# Side-chain choices for a nanobody against a ChrR-like cupin

The target is a bacterial ChrR-like cupin domain-containing protein. Its site centres on a hydrophobic strand with backbone available for pairing, flanked by charged residues and loops rich in proline and glycine.

Target sequence: MSLDRPPVPYHDLDLSEGWEQVPGGAPGVEQKMLSDVLDEEAKRGVRTRLIRFRPGTVAPDVFLHDYWEEVYLIEGTLIMGCDREGRGGSAHAAPGYACRPPGTPHGPFASPQGCLFFEIQYYA

Starting nanobody (VHH): QVQLVESGGGLVQAGGSLRLSCAASGFTFRLNAHAWYRQAPGKQRELVAAIFSAGNTIYADFVKGRFTISRGNAKNTVYLQMNSLSVEDTAVYYCATFEKRGEDVVLTYWGQGTQVTVSS

Predicted starting complex, target first:
């Protein structure tokens, strides 16, 4: 099937409200969906969203995707490569960037002060 | 309770082949993604290959063309066929299972590993 992605006119974003829990994510990992036409069954499309870690969040899982994932750290700090309790790892302050090809494992993460990042996931 | 048991490792001459198996116990096998990782002494554990529930596969760049991951759903077993082995492939090879959680698959279980040693 073809990608059918309607235009979204320019608009302001409200970062103070309207956050939702990422499905299957750790408590405190929240999202604002900007555009979602990612089709995992058809292996097509793209999803763009903002991700917020509330202060004190630990995301203990290691993730694996069969799609590309790019992240841009807009604000705050993100600890990468910590243990499942959020200890250790490397702290990274905004701005930061990562591009993860399909099959790149990533996680765990922690954000004691909180952070905000843009995320794009896509099949090439 | 999911258990992963690797087998098929051992000593092999450079240029040789081995077939690794990872037997999984559990009725959710077919819905999961499965992967082989390896770790050489003093190095980080690295992905070798993964197979997703739809059957699509991913290989690390260093493996391209030499190894093939596959799955036998009737036996709840993941395989890694390794051909044209070289000394650089010497490592402990681990089976891993990633369970579906929301829109992602997440690492849930490791096997205990099987040693592969390639001699010159």

Every structure and binding outcome here comes from computational prediction, not measurement. Numbering is sequential along each chain, and "the parent sequence" means the best design so far.

## 1. Leu107→Asp

With Leu107→Asp, the nanobody is predicted to bind far worse. In CDR3, Leu107 pairs its backbone with target Val62 and rests against that residue. The mutant has no reliable pose, plausibly because a carboxylate suits this greasy spot poorly.

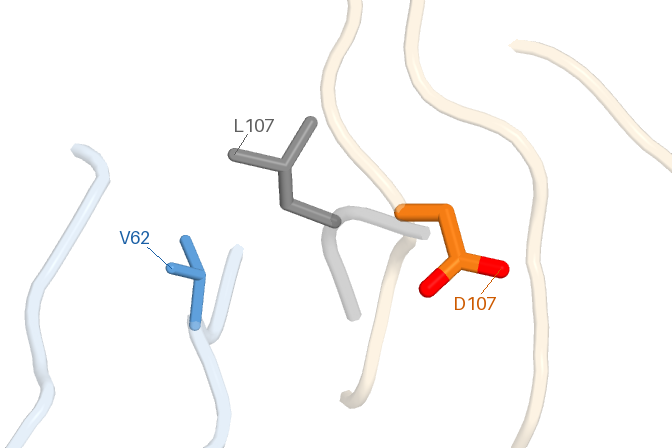
Leu107→Asp beside target Val62, with the old side chain gray, the new one orange and the target blue. Here and below, any dashes link polar atoms that lie close in one sampled model; the discussion ignores those that don't recur across predictions.

## 2. Phe98→Gln

The computed verdict on Phe98→Gln is strongly detrimental. This CDR3 ring lies against target Leu64, and with glutamine no convincing complex emerges. A flexible amide probably covers leucine poorly.

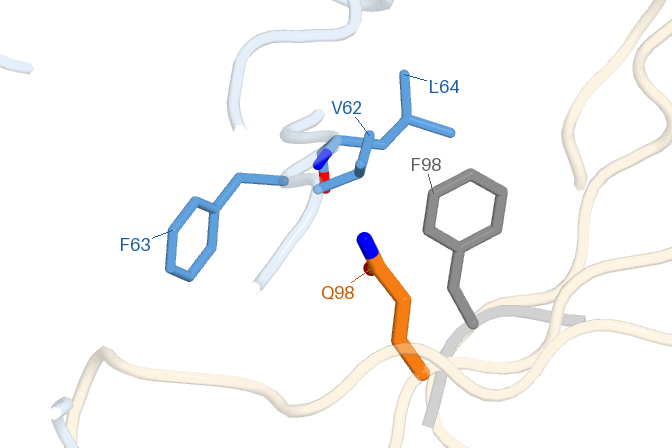
Phe98→Gln with target Val62, Phe63 and Leu64.

## 3. Ala50→Arg

Ala50→Arg makes modelled binding much weaker. Ala50 in CDR2 only grazes target Leu64, and the mutant cannot be placed with confidence. There may be no room for a long, charged side chain.

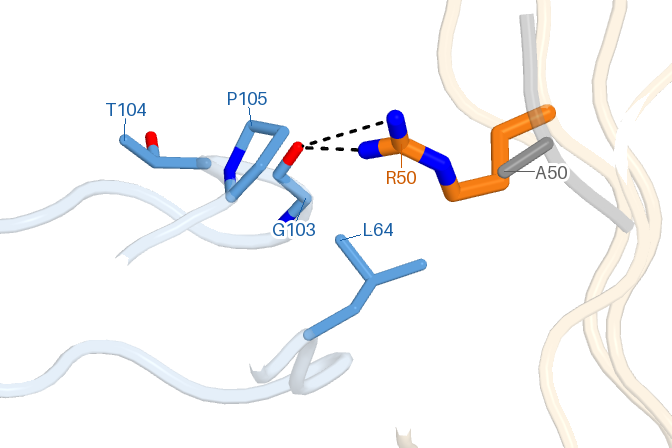
Ala50→Arg with target Leu64, Gly103, Thr104 and Pro105.

## 4. Asn56→Pro

Asn56→Pro is a large predicted loss for binding. Asn56 in CDR2 hydrogen-bonds to target Asp66. Proline cannot donate that bond and restricts the backbone, either of which could explain why the pose becomes uncertain.

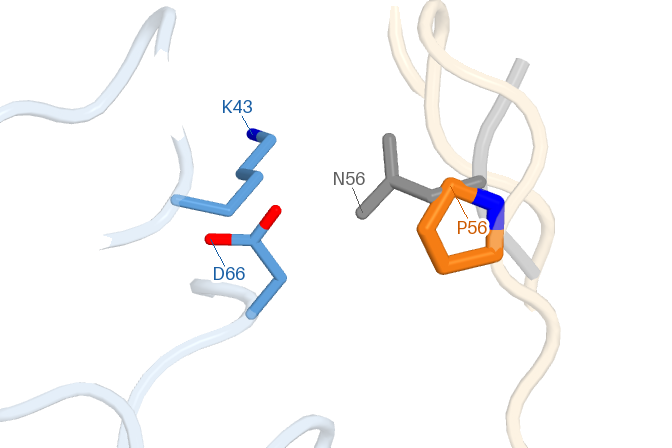
Asn56→Pro with target Lys43 and Asp66.

## 5. Glu103→Ser

If Glu103→Ser is made, the nanobody is expected to bind about equally well. Glu103 in CDR3 forms salt bridges with target Arg47 and Arg49 but also sits near target Asp36. Serine makes only glancing contacts, so relief from repulsion may offset the lost attraction. The parent sequence keeps glutamate.

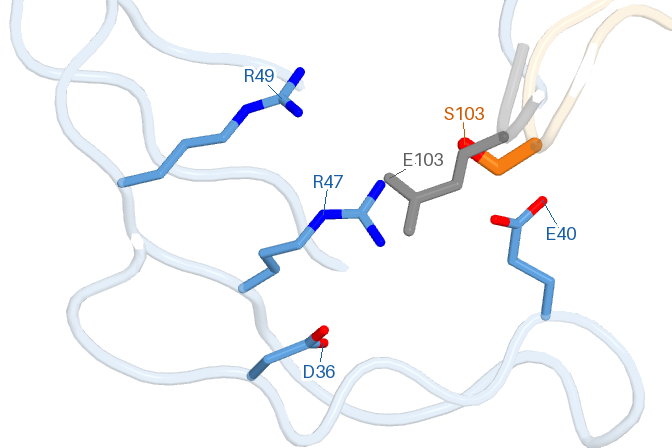
Glu103→Ser with target Asp36, Glu40, Arg47 and Arg49.

## 6. Phe98→Tyr

For Phe98→Tyr, the predicted effect is strongly beneficial. Both rings sit against target Leu64, while framework Tyr37 loses its contact with target Pro105. Tyrosine keeps the aromatic surface and adds a hydroxyl, but the contacts do not explain the gain. Tyr98 joins the parent sequence.

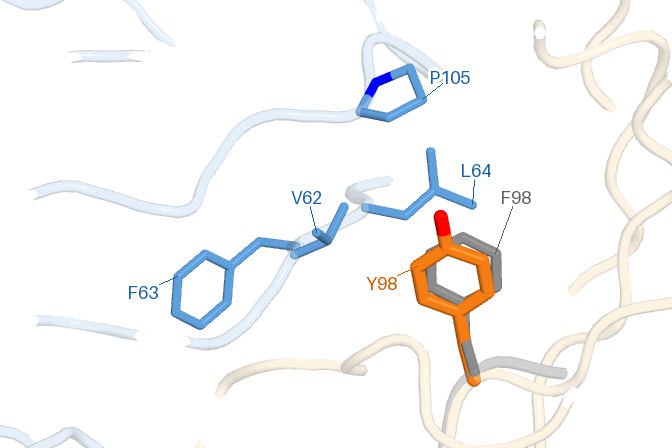
Phe98→Tyr with target Val62, Phe63, Leu64 and Pro105.

## 7. Val105→Asp and Leu107→Tyr

Together, Val105→Asp and Leu107→Tyr make predicted binding far worse. The original CDR3 residues pair their backbones with target Leu64 and Val62. Both pairings vanish as the pose shifts: Asp105 lies against target Val22 and Pro23, and Tyr107 only brushes target Asp61. New salt bridges elsewhere apparently cannot compensate.

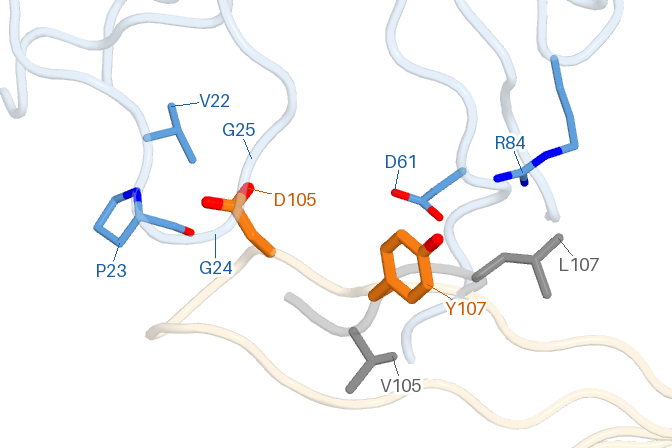
Val105→Asp and Leu107→Tyr near target Val22, Pro23 and Asp61, with the old binder laid onto the new pose.

## 8. Arg101→Asp

Arg101→Asp is a large loss for computed binding. Arg101 in CDR3 forms a salt bridge with target Asp61, whereas aspartate rests against target Gly24. Reversing the charge near an acidic residue is the likely cost.

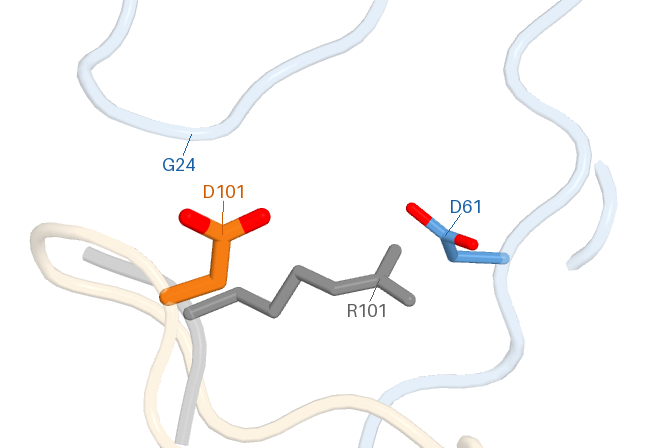
Arg101→Asp with target Gly24 and Asp61.

## 9. Leu107→Tyr

If Leu107→Tyr is made alone, binding is predicted to be far worse. Leucine packs and pairs with target Val62, while this mutant finds no dependable pose. The larger ring may be hard to accommodate in this version of the loop.

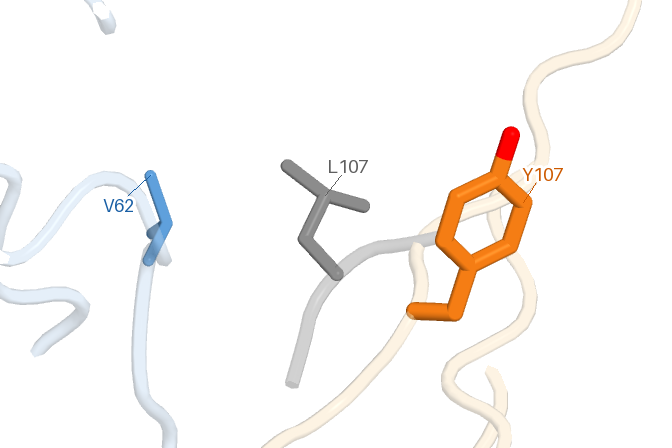
Leu107→Tyr beside target Val62, with the mutant laid onto the earlier design's pose.

## 10. Tyr98→Phe and Arg101→Gln

The modelled verdict on Tyr98→Phe with Arg101→Gln is strongly detrimental. Phe98 still meets target Leu64, but Gln101 trades the salt bridge to target Asp61 for faint contacts. Undoing mutant 6 could account for the drop, so glutamine's share is unclear.

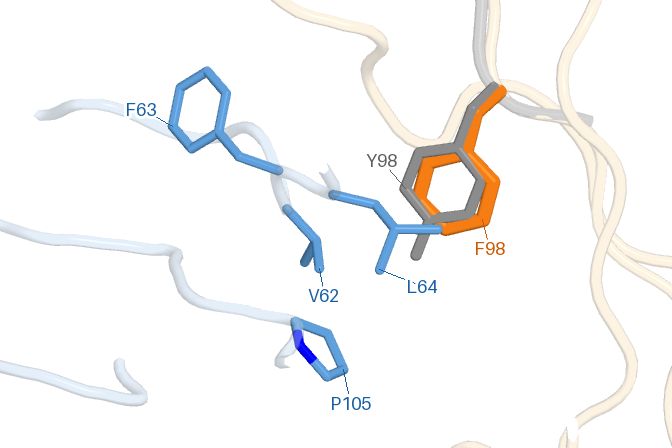
Tyr98→Phe with target Val62, Phe63, Leu64 and Pro105.

## 11. Ile58→Val and Asp104→Phe

Ile58→Val with Asp104→Phe improves predicted binding. In CDR2, valine keeps isoleucine's contacts with target Pro102 and Gly103. In CDR3, Phe104 retains aspartate's contact with target Phe63 and also covers the target loop from Val22 to Gly25. Neighbouring binder Glu103 gains packing against target Val22 and a backbone hydrogen bond with target Pro23.

The broader loop contact may help, but neither substitution is tested alone. Both enter the parent sequence.

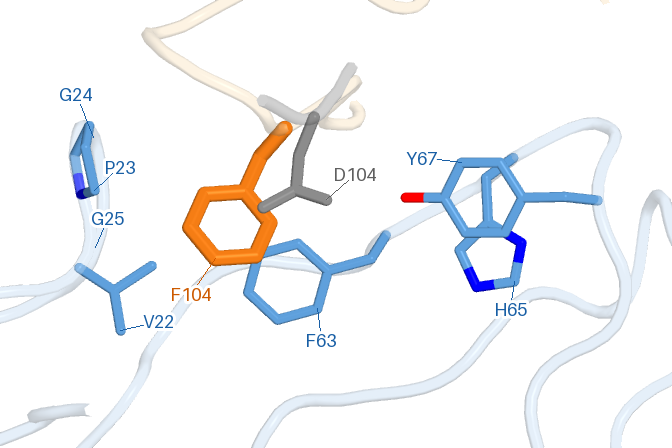
Asp104→Phe with target Val22 to Gly25, Phe63, His65 and Tyr67.

## 12. Glu103→Ala

Glu103→Ala is a large predicted loss. Alanine only skims target Glu40 and Tyr67, giving up the salt bridges to target Arg47 and Arg49 and the contacts with target Val22 and Pro23. Serine was tolerated earlier, so glutamate may matter more now that it also engages that loop.

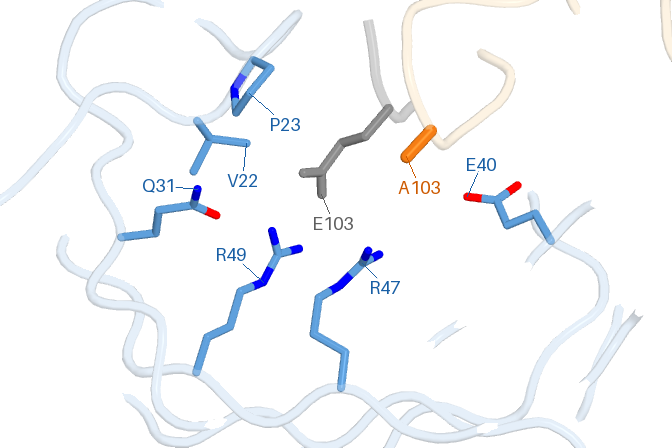
Glu103→Ala with target Val22, Pro23, Glu40, Arg47 and Arg49.

## 13. Val105→Leu

With Val105→Leu, the nanobody is expected to bind better. Backbone pairing with target Leu64 persists, and binder Tyr98 now also reaches target Phe63. The longer side chain may help indirectly, by adjusting how CDR3 sits on the strand. Leu105 is carried forward.

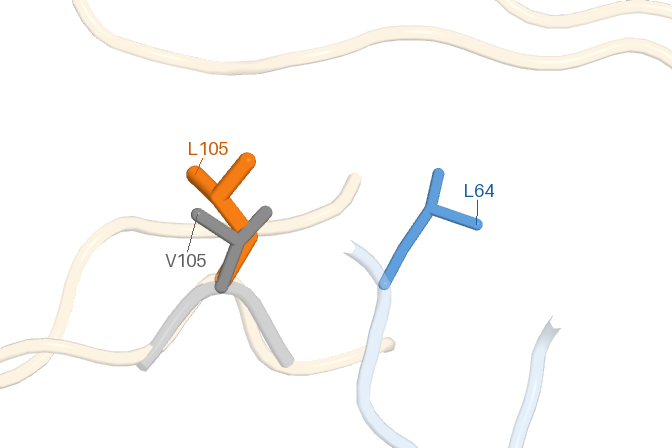
Val105→Leu beside target Leu64.

## 14. Tyr98→Leu

Tyr98→Leu comes out as detrimental in the prediction. Leucine keeps the contact with target Leu64 but not Phe63, and binder Phe104 loses its contact with target Pro23. Hydrophobicity alone seems insufficient here, consistent with tyrosine also beating phenylalanine.

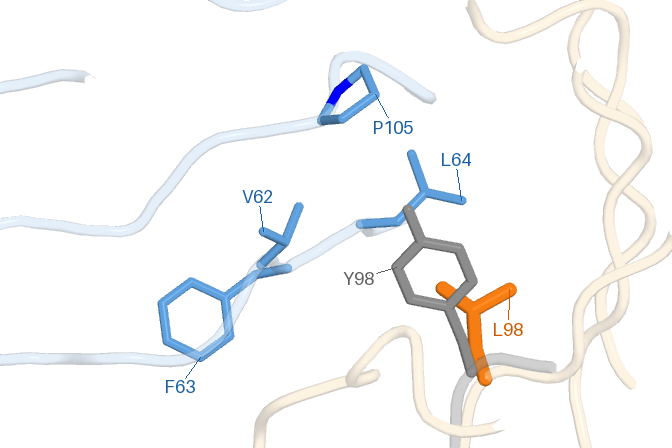
Tyr98→Leu with target Val62, Phe63, Leu64 and Pro105.

## 15. Ala54→Gln and Glu103→Ile

Ala54→Gln with Glu103→Ile weakens modelled binding. In CDR2, Ala54 hardly reaches target Lys43, whereas glutamine hydrogen-bonds to it and to the backbone of target Glu41. Ile103, however, loses glutamate's salt bridges and loop contacts, only grazing target Glu40. That loss probably outweighs the new bonds, though the two effects are not separated.

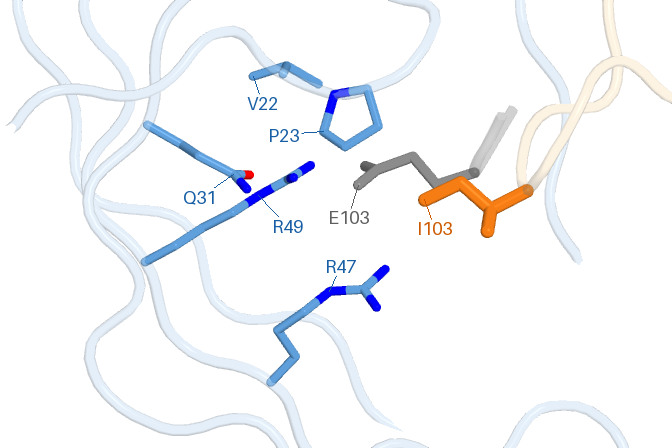
Glu103→Ile with target Val22, Pro23, Gln31, Arg47 and Arg49.

## 16. Leu105→Phe and Leu107→Tyr

Leu105→Phe with Leu107→Tyr is a predicted loss for binding. Both backbone pairings survive, Tyr107 still lies against target Val62, and Phe105 adds packing against target Leu64. Binder Tyr98 loses target Phe63, hinting that the bulkier pair changes how the loop sits, but the contacts offer no firm explanation.

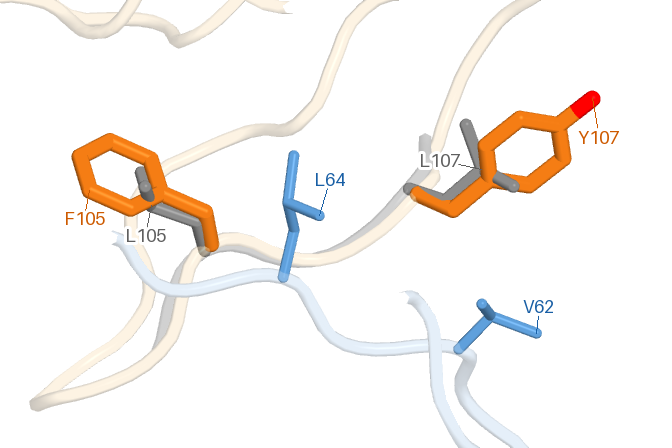
Leu105→Phe and Leu107→Tyr with target Val62 and Leu64.

## 17. Phe104→Asn

If Phe104→Asn is made, predicted binding stays about the same. Asparagine keeps the contact with target Phe63 but leaves the target's Val22 to Gly25 loop. Meanwhile, binder Tyr98 gains target Val62, and binder Lys100 forms a salt bridge with target Glu40. Either these compensate or the ring contributes less than its contacts suggest. The parent sequence keeps Phe104.

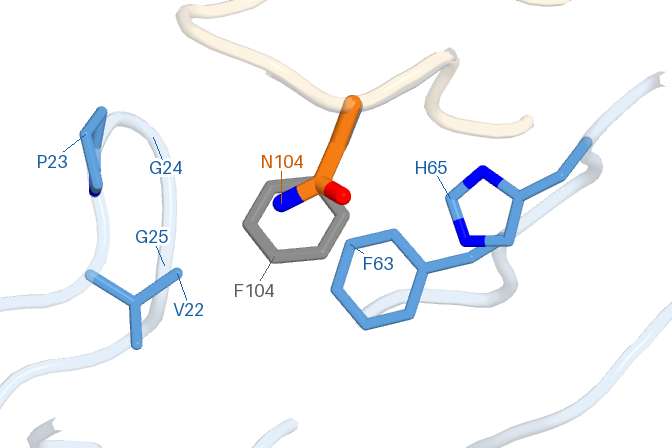
Phe104→Asn with target Val22 to Gly25, Phe63 and His65.

## What this target wants from a binder

The best design is mutant 13, which carries Ile58→Val, Phe98→Tyr, Asp104→Phe and Val105→Leu. It has a confidently modelled interface and is predicted to bind far better than the start.

Final sequence: QVQLVESGGGLVQAGGSLRLSCAASGFTFRLNAHAWYRQAPGKQRELVAAIFSAGNTVYADFVKGRFTISRGNAKNTVYLQMNSLSVEDTAVYYCATYEKRGEFLVLTYWGQGTQVTVSS

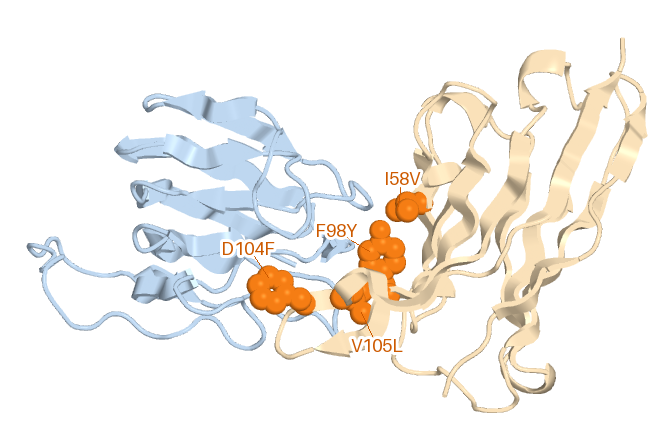
The final complex, with the target pale blue, the binder pale orange and side chains that differ from the start as orange spheres.

The predictions favor a CDR3 that pairs its backbone with target Val62 and Leu64, with leucines at binder positions 105 and 107, Val106 against target Asp61 and Phe63, and Tyr98 over target Phe63 and Leu64. In the final loop they also favor Glu103, facing target Arg47 and Arg49. Binder position 104 is more permissive, accepting phenylalanine or asparagine.

CDR2 supplies a second patch: Phe52 lies along target Leu64 to Asp66, Asn56 hydrogen-bonds to target Asp66, and the aliphatic Val58 meets target Pro102 and Gly103. Framework Leu47 rests against target Pro105.

On the binder, the predictions argue against aspartate or tyrosine at 107, glutamine or leucine at 98, arginine in place of the small Ala50, and proline at 56. They also favor Arg101 over aspartate, although its salt bridge is not among the final contacts.